# Mutating a nanobody against a fatty acid-binding protein

The target is fatty acid-binding protein homolog 6-like from Pollicipes pollicipes.

Target sequence: MAQFAGSYQFVSADNDEALLTAMGLGAMKRKILLNIKPDVDISVDGDHWTLSTVSAIHTNKREFDLGQPHQFTRPDGKAVTGMVTKEGNKLLETQKHEQGVSLEITREFIDSQMVITRKIGEVVSVSVHERK

Starting nanobody, numbered sequentially: EVQLQASGGGFVQPGGSLRLSCAASGSTRLRGLMGWFRQAPGKEREFVSAIDINDPDFSYYADSVKGRFTISRDNSKNTVYLQMNSLRAEDTATYYCAPLSARLRPKRYDYWGQGTQVTVSS

Modelled complex:
Amino acid sequence: MAQFAGSYQFVSADNDEALLTAMGLGAMKRKILLNIKPDVDISVDGDHWTLSTVSAIHTNKREFDLGQPHQFTRPDGKAVTGMVTKEGNKLLETQKHEQGVSLEITREFIDSQMVITRKIGEVVSVSVHERK
Amino acid sequence: EVQLQASGGGFVQPGGSLRLSCAASGSTRLRGLMGWFRQAPGKEREFVSAIDINDPDFSYYADSVKGRFTISRDNSKNTVYLQMNSLRAEDTATYYCAPLSARLRPKRYDYWGQGTQVTVSS
Repeated sequence: MAQFAGSYQFVSADNDEALLTAMGLGAMKRKILLNIKPDVDISVDGDHWTLSTVSAIHTNKREFDLGQPHQFTRPDGKAVTGMVTKEGNKLLETQKHEQGVSLEITREFIDSQMVITRKIGEVVSVSVHERK
Repeated sequence: EVQLQASGGGFVQPGGSLRLSCAASGSTRLRGLMGWFRQAPGKEREFVSAIDINDPDFSYYADSVKGRFTISRDNSKNTVYLQMNSLRAEDTATYYCAPLSARLRPKRYDYWGQGTQVTVSS
């Protein structure tokens, strides 16, 4: 609970261009998304989780209960169904697009950092965020 | 810190035009991806358009403004412009400029300045 909730500032990302390409994004959207530094806010209120990605181009707010599918629109504009579960110090997520590939996400919370691994097939990206 | 000043707003009738300007203060050079954003009362800030200062062929537009708005730059004046044509009532908002790499916090966006008001009304 306390180890997940917080505000996490973007620090670095690796291999995001390959991931965005595998997600099917065009060159212009990739260029936009590769140049933002999204922060992540997480709040937990009983069974209700809120995860917000905040950048210059928009705020994407998601509300969900663990283990329950929920629909939202990603910053790339695609509507997806997400499902988030918790395992120890990790949040595990699958995002399914009806006519696209599934995106697997692991958020690992270690000390003051959140490390996000995103995977499509063999394409893997990693981003690091620091708790403010 | 970079101080960005958006200007050129005003009152205009539907179908009219306005040109907005975005200038950086001091010695700071505009670099990378610069963007225009707008916020109407009671609504969240939304992205309007972006331009790459270093790539003259790159510009990108939100669907709601494609074909009506044109983003441009004049690097000699360290300025980005937004030409707004065929304006509609729904374009009424405060317009801001900022780099796309700028960080947004839920309660802090002073990098954005005060913006410039665009009001489209008959």

All structures and binding outcomes here are computed predictions, with no measurements behind them.

## L100E/S101D

In the L100E/S101D variant, predicted recognition of the target is far poorer than in the parent, the starting nanobody. In the parent's CDR3, L100 rests against target I32 and I57, and S101 against target K37. The candidate cannot be placed reliably, perhaps because a charge now meets a hydrophobic patch.

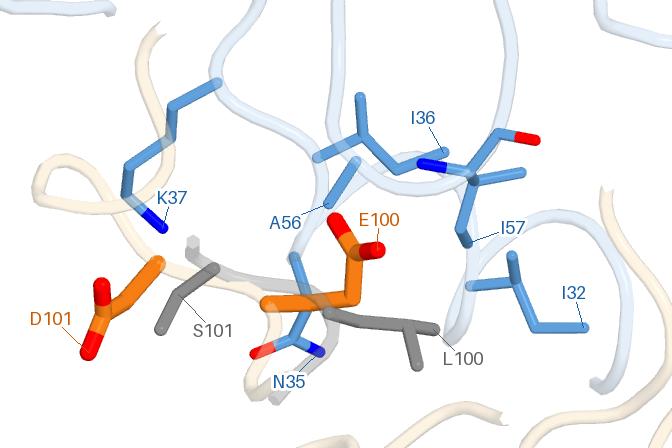
L100E/S101D, with old side chains gray, new ones orange, and target residues, including I32, K37 and I57, blue. In every panel, a dashed line is a polar contact in that particular model; the discussion ignores those that don't recur across predictions.

## A50F

Following A50F, the modelled complex is much less stable. A50 in CDR2 only grazes target I32, and the candidate has no dependable binding geometry, suggesting too little room for a ring.

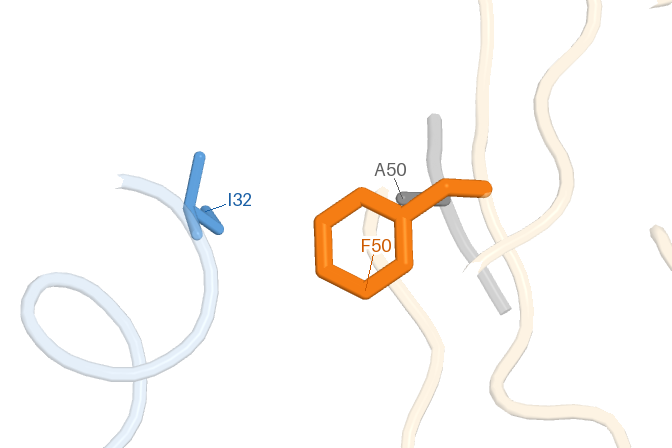
A50F beside target I32.

## F58M

F58M, applied to the parent, is predicted to yield a looser binder. The CDR2 ring lies against M28, K31 and I32 on a target helix. Methionine loses I32, probably because a thin chain covers this surface less fully. A new contact between binder R105 and target D39 does not compensate.

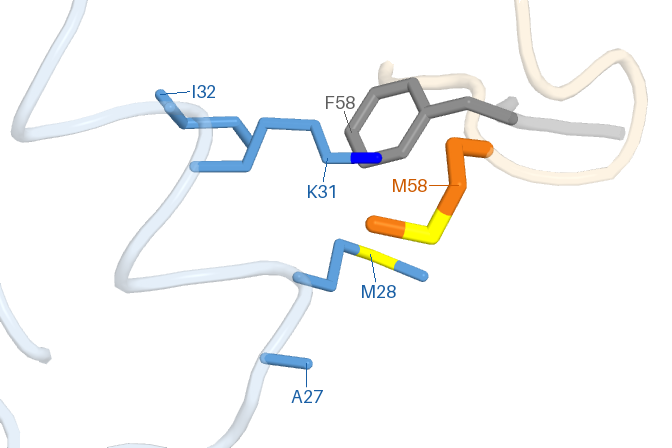
F58M with target M28, K31 and I32.

## L104R

When L104R is introduced, the computed complex is tighter. Leucine sits against target V54, S55 and A56. Arginine still packs against V54 and S55, and adds hydrogen bonds to target T59 and the backbone of S55 and A56. Binder A102 also gains a backbone hydrogen bond with target A56, while binder R103 leaves target Q9.

A long side chain tipped with hydrogen-bond donors plausibly suits the backbone oxygens here, which leucine cannot satisfy. This candidate becomes the parent.

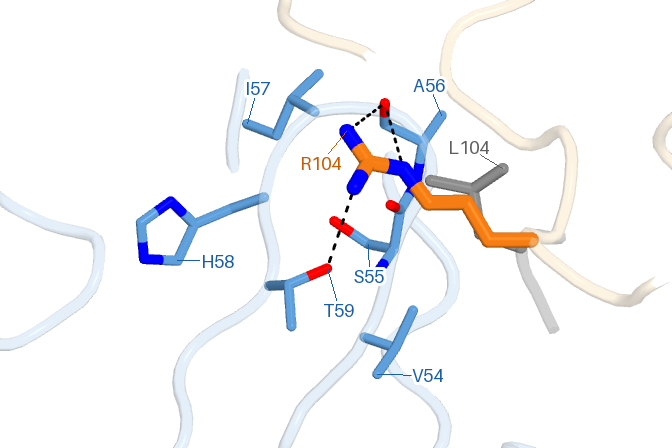
L104R with target V54, S55, A56 and T59.

## R103F/R105H

In the R103F/R105H variant, predicted recognition is far poorer. The parent's R103 forms a salt bridge with target D39 and a hydrogen bond to the backbone of target F10, whereas its R105 has no lasting contact. Phenylalanine can make neither bond, a likely cause, though the candidate gives no trustworthy structure to inspect.

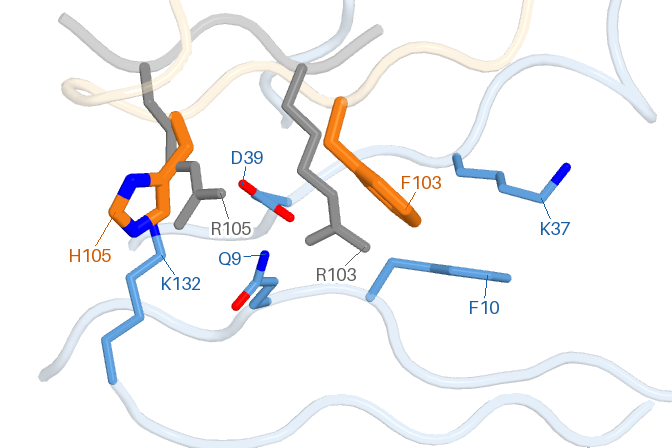
R103F/R105H with target F10, K37, D39 and K132.

## P99A/S101F

Following P99A/S101F, the complex is expected to be much less stable. Binder P99 brushes target A56, while S101 touches target K37 and shares a backbone hydrogen bond with target N35. The candidate's placement is uncertain; either losing proline's rigidity or adding a bulky ring could disturb CDR3.

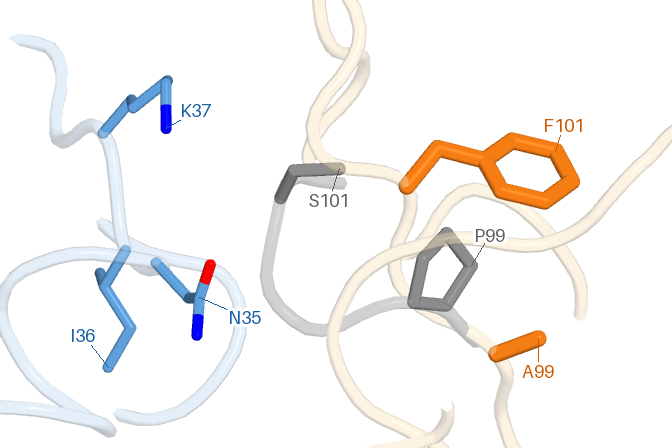
P99A/S101F with target N35, I36 and K37.

## L100M/R104S

L100M/R104S yields a looser binder in the prediction. Methionine keeps leucine's contacts with target I32 and I57. Serine touches only target S55, arginine's hydrogen bonds vanish, and so does the bond from binder A102 to target A56. This points toward position 104, although the mutations are not separated.

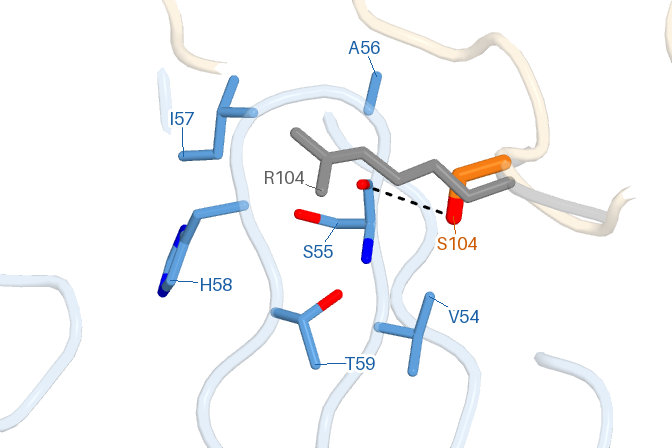
R104S with target V54, S55, A56 and T59.

## R105Y/Y109D

When R105Y/Y109D is introduced, the modelled complex is tighter. Neither original CDR3 residue holds a steady contact. Y105 just reaches target D41, D109 has no lasting partner, and binder R104 stops packing against target S55.

These contacts do not explain the gain. Reducing positive charge near a lysine-rich surface might help, but neither mutation can be credited alone. Both pass into the new parent.

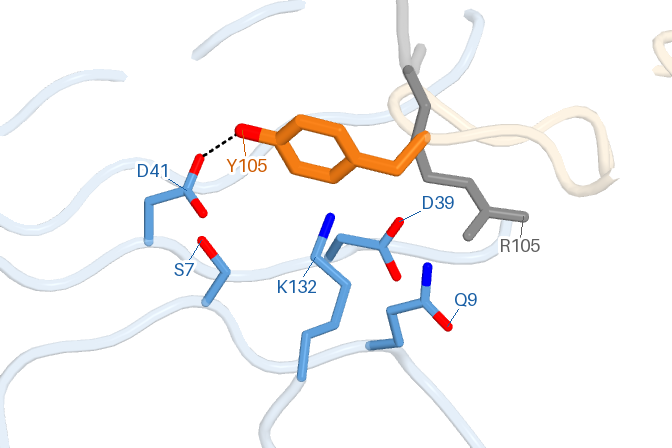
R105Y with target D39, D41 and K132.

## R31K/P106S

In the R31K/P106S variant, predicted recognition is about equal to the parent's. Binder positions 31 in CDR1 and 106 in CDR3 make no persistent target contact before or after, consistent with their tolerance. The parent is kept.

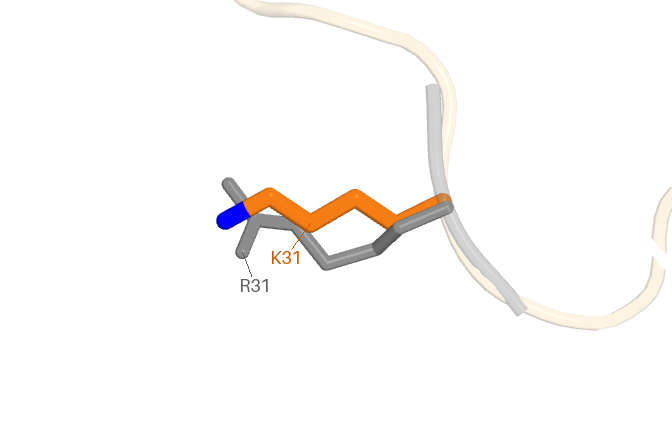
R31K, with no target residue close enough to draw.

## R103A/R104K

Following R103A/R104K, the computed complex is much less stable, and no reliable arrangement emerges. Alanine cannot reproduce R103's bonds to target D39 and F10. Lysine preserves the charge of R104, which in this parent only packs against target V54, so the loss at 103 seems the likelier cause.

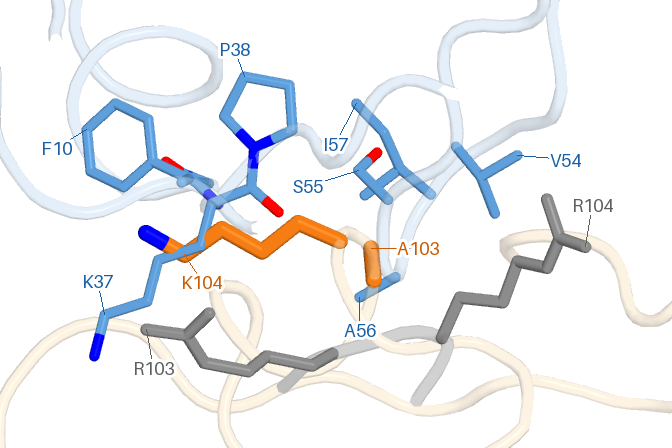
R103A/R104K laid onto the earlier design's pose, with target F10, K37 and V54.

## L33Y/L100Y

L33Y/L100Y, applied to the parent, is predicted to yield a far looser binder. L33 in CDR1 nestles against target K31, I32 and N35, and L100 against target I32 and I57. The candidate finds no convincing fit, perhaps because the larger, more polar tyrosines crowd this patch.

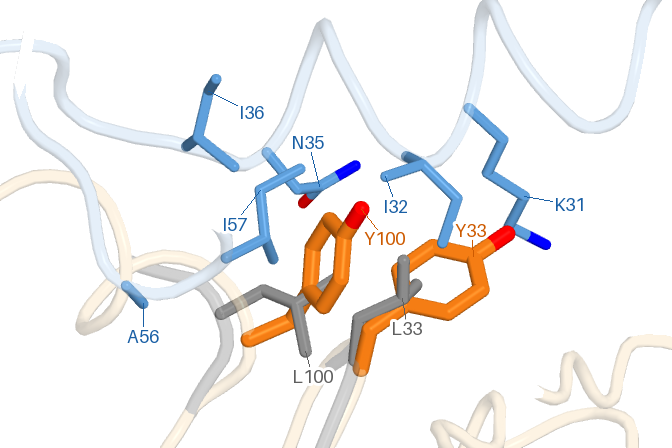
L33Y/L100Y laid onto the earlier design's pose, with target K31, I32, N35 and I57.

## S101V/R103F

When S101V/R103F is introduced, the predicted complex is much weaker, with its geometry unresolved. Valine adds branching where serine lies beside target N35 and K37, and phenylalanine removes the charge that pairs with target D39. Either could contribute.

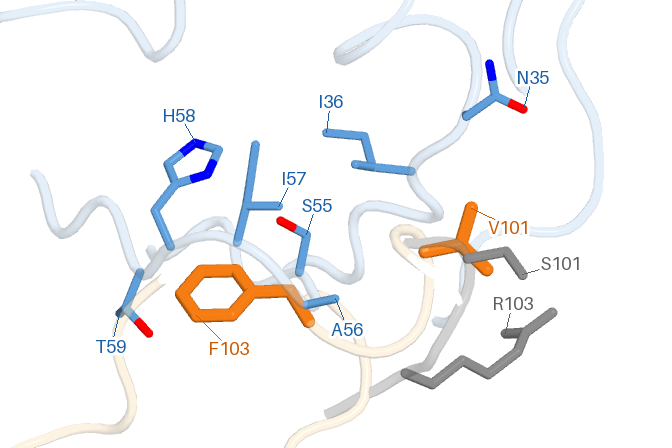
S101V/R103F laid onto the earlier design's pose, with target N35, I36, A56 and I57.

## P106S

In the P106S variant, modelled recognition is essentially unchanged. Neither proline nor serine engages the target steadily, and the loop apparently does not need proline here. The mutation is not carried forward.

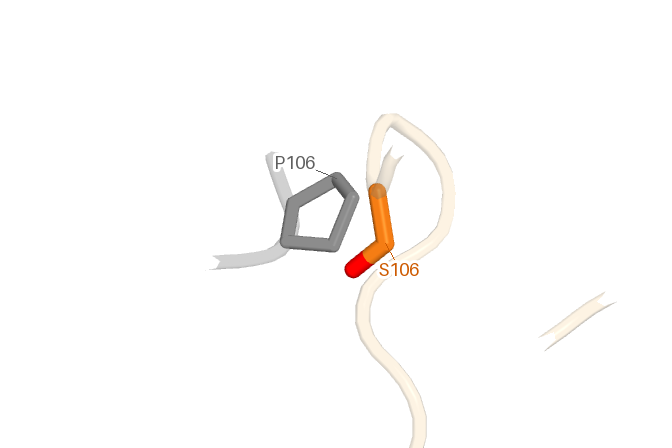
P106S, with no target residue near enough to show.

## Y105F

Following Y105F, the complex is predicted to be less stable. Removing the hydroxyl ends the faint contact with target D41. A polar tip may suit this acidic neighbor, though so marginal a contact is a thin explanation.

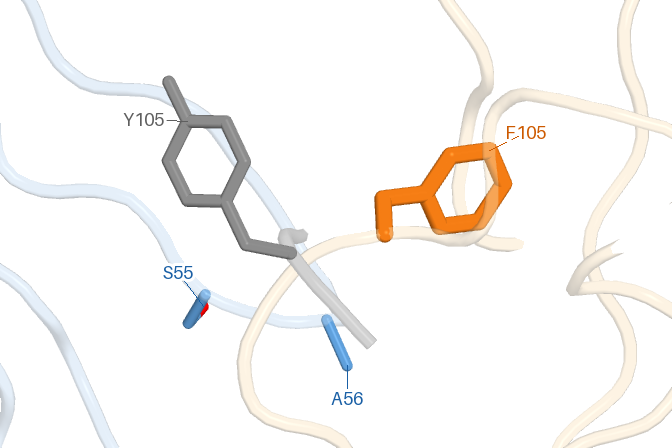
Y105F, the old binder laid onto the new pose, with target S55 and A56.

## R104L

The reversion R104L yields a looser computed binder. Leucine touches target A56 in place of arginine's contact with V54, and binder Y105 settles against target D39. Arginine is thus preferred again, even though its earlier hydrogen bonds are not evident in this parent, so they may be only part of its advantage.

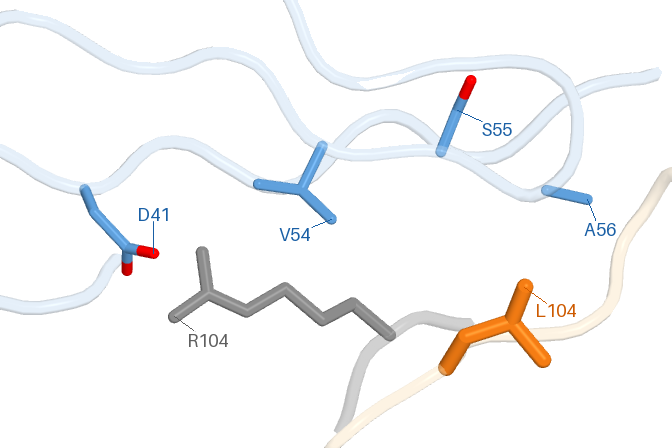
R104L with target V54, S55 and A56.

## R103F/Y105Q

When R103F/Y105Q is introduced, the modelled complex is far weaker and has no well-defined structure. The mutations remove the arginine that bonds to target D39 and F10, along with the tyrosine that skims target D41. Both losses may matter.

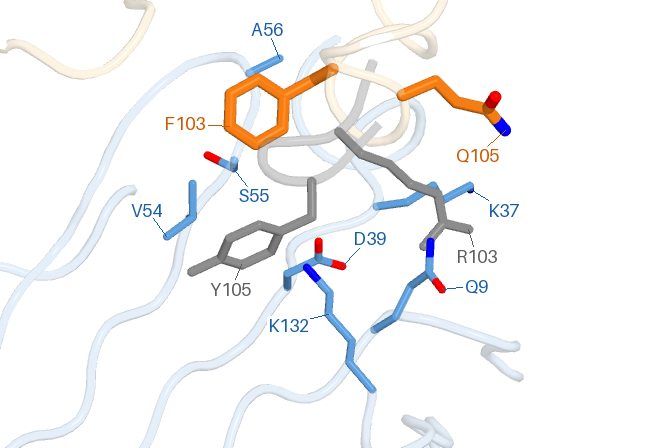
R103F/Y105Q with target Q9, K37 and D39.

## R103H

In the R103H variant, predicted recognition is far poorer. Histidine lies against target Q9 and K37 and hydrogen-bonds to target D39, but the salt bridge and the bond to the target's F10 backbone are gone. This single mutation isolates position 103 and suggests that arginine's reach and charge outweigh any repulsion from nearby target K37.

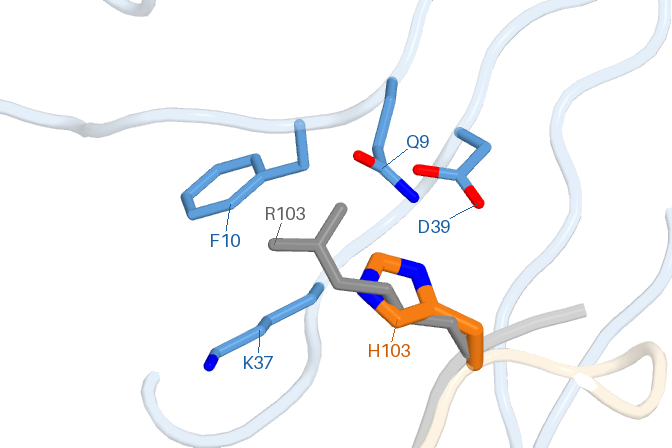
R103H with target Q9, F10, K37 and D39.

## The resulting design: L104R/R105Y/Y109D

The best design carries L104R/R105Y/Y109D. It is predicted to bind far better than the starting nanobody, with moderate confidence in the modelled interface.

Final sequence: EVQLQASGGGFVQPGGSLRLSCAASGSTRLRGLMGWFRQAPGKEREFVSAIDINDPDFSYYADSVKGRFTISRDNSKNTVYLQMNSLRAEDTATYYCAPLSARRYPKRDDYWGQGTQVTVSS

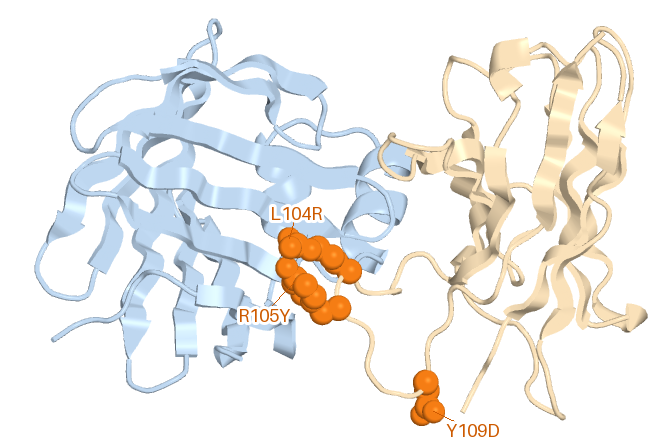
The whole final complex, target pale blue and binder pale orange, with side chains that differ from the start as orange spheres.

## What this target wants from a binder

The predictions favor a snug hydrophobic surface over target M28, I32 and I57, with leucines at binder positions 33 and 100, phenylalanine at 58 and a small residue at 50. Framework F37, F47, Y60 and W112 add packing, and binder D52 and D55 form salt bridges with target K31, although no candidate tests these positions.

In CDR3, they favor arginine at 103 to reach target D39 and the F10 backbone, arginine over leucine at 104 beside target V54, and tyrosine over phenylalanine at 105. D109 accompanies Y105, but its own contribution is unknown. Binder positions 31 and 106 tolerate the mutations tried.

The predictions argue most clearly against replacing R103 or placing a ring at 50. Acidic or bulky replacements at 100 and 101, and tyrosine at 33, also look best avoided, though that evidence comes only from paired mutations.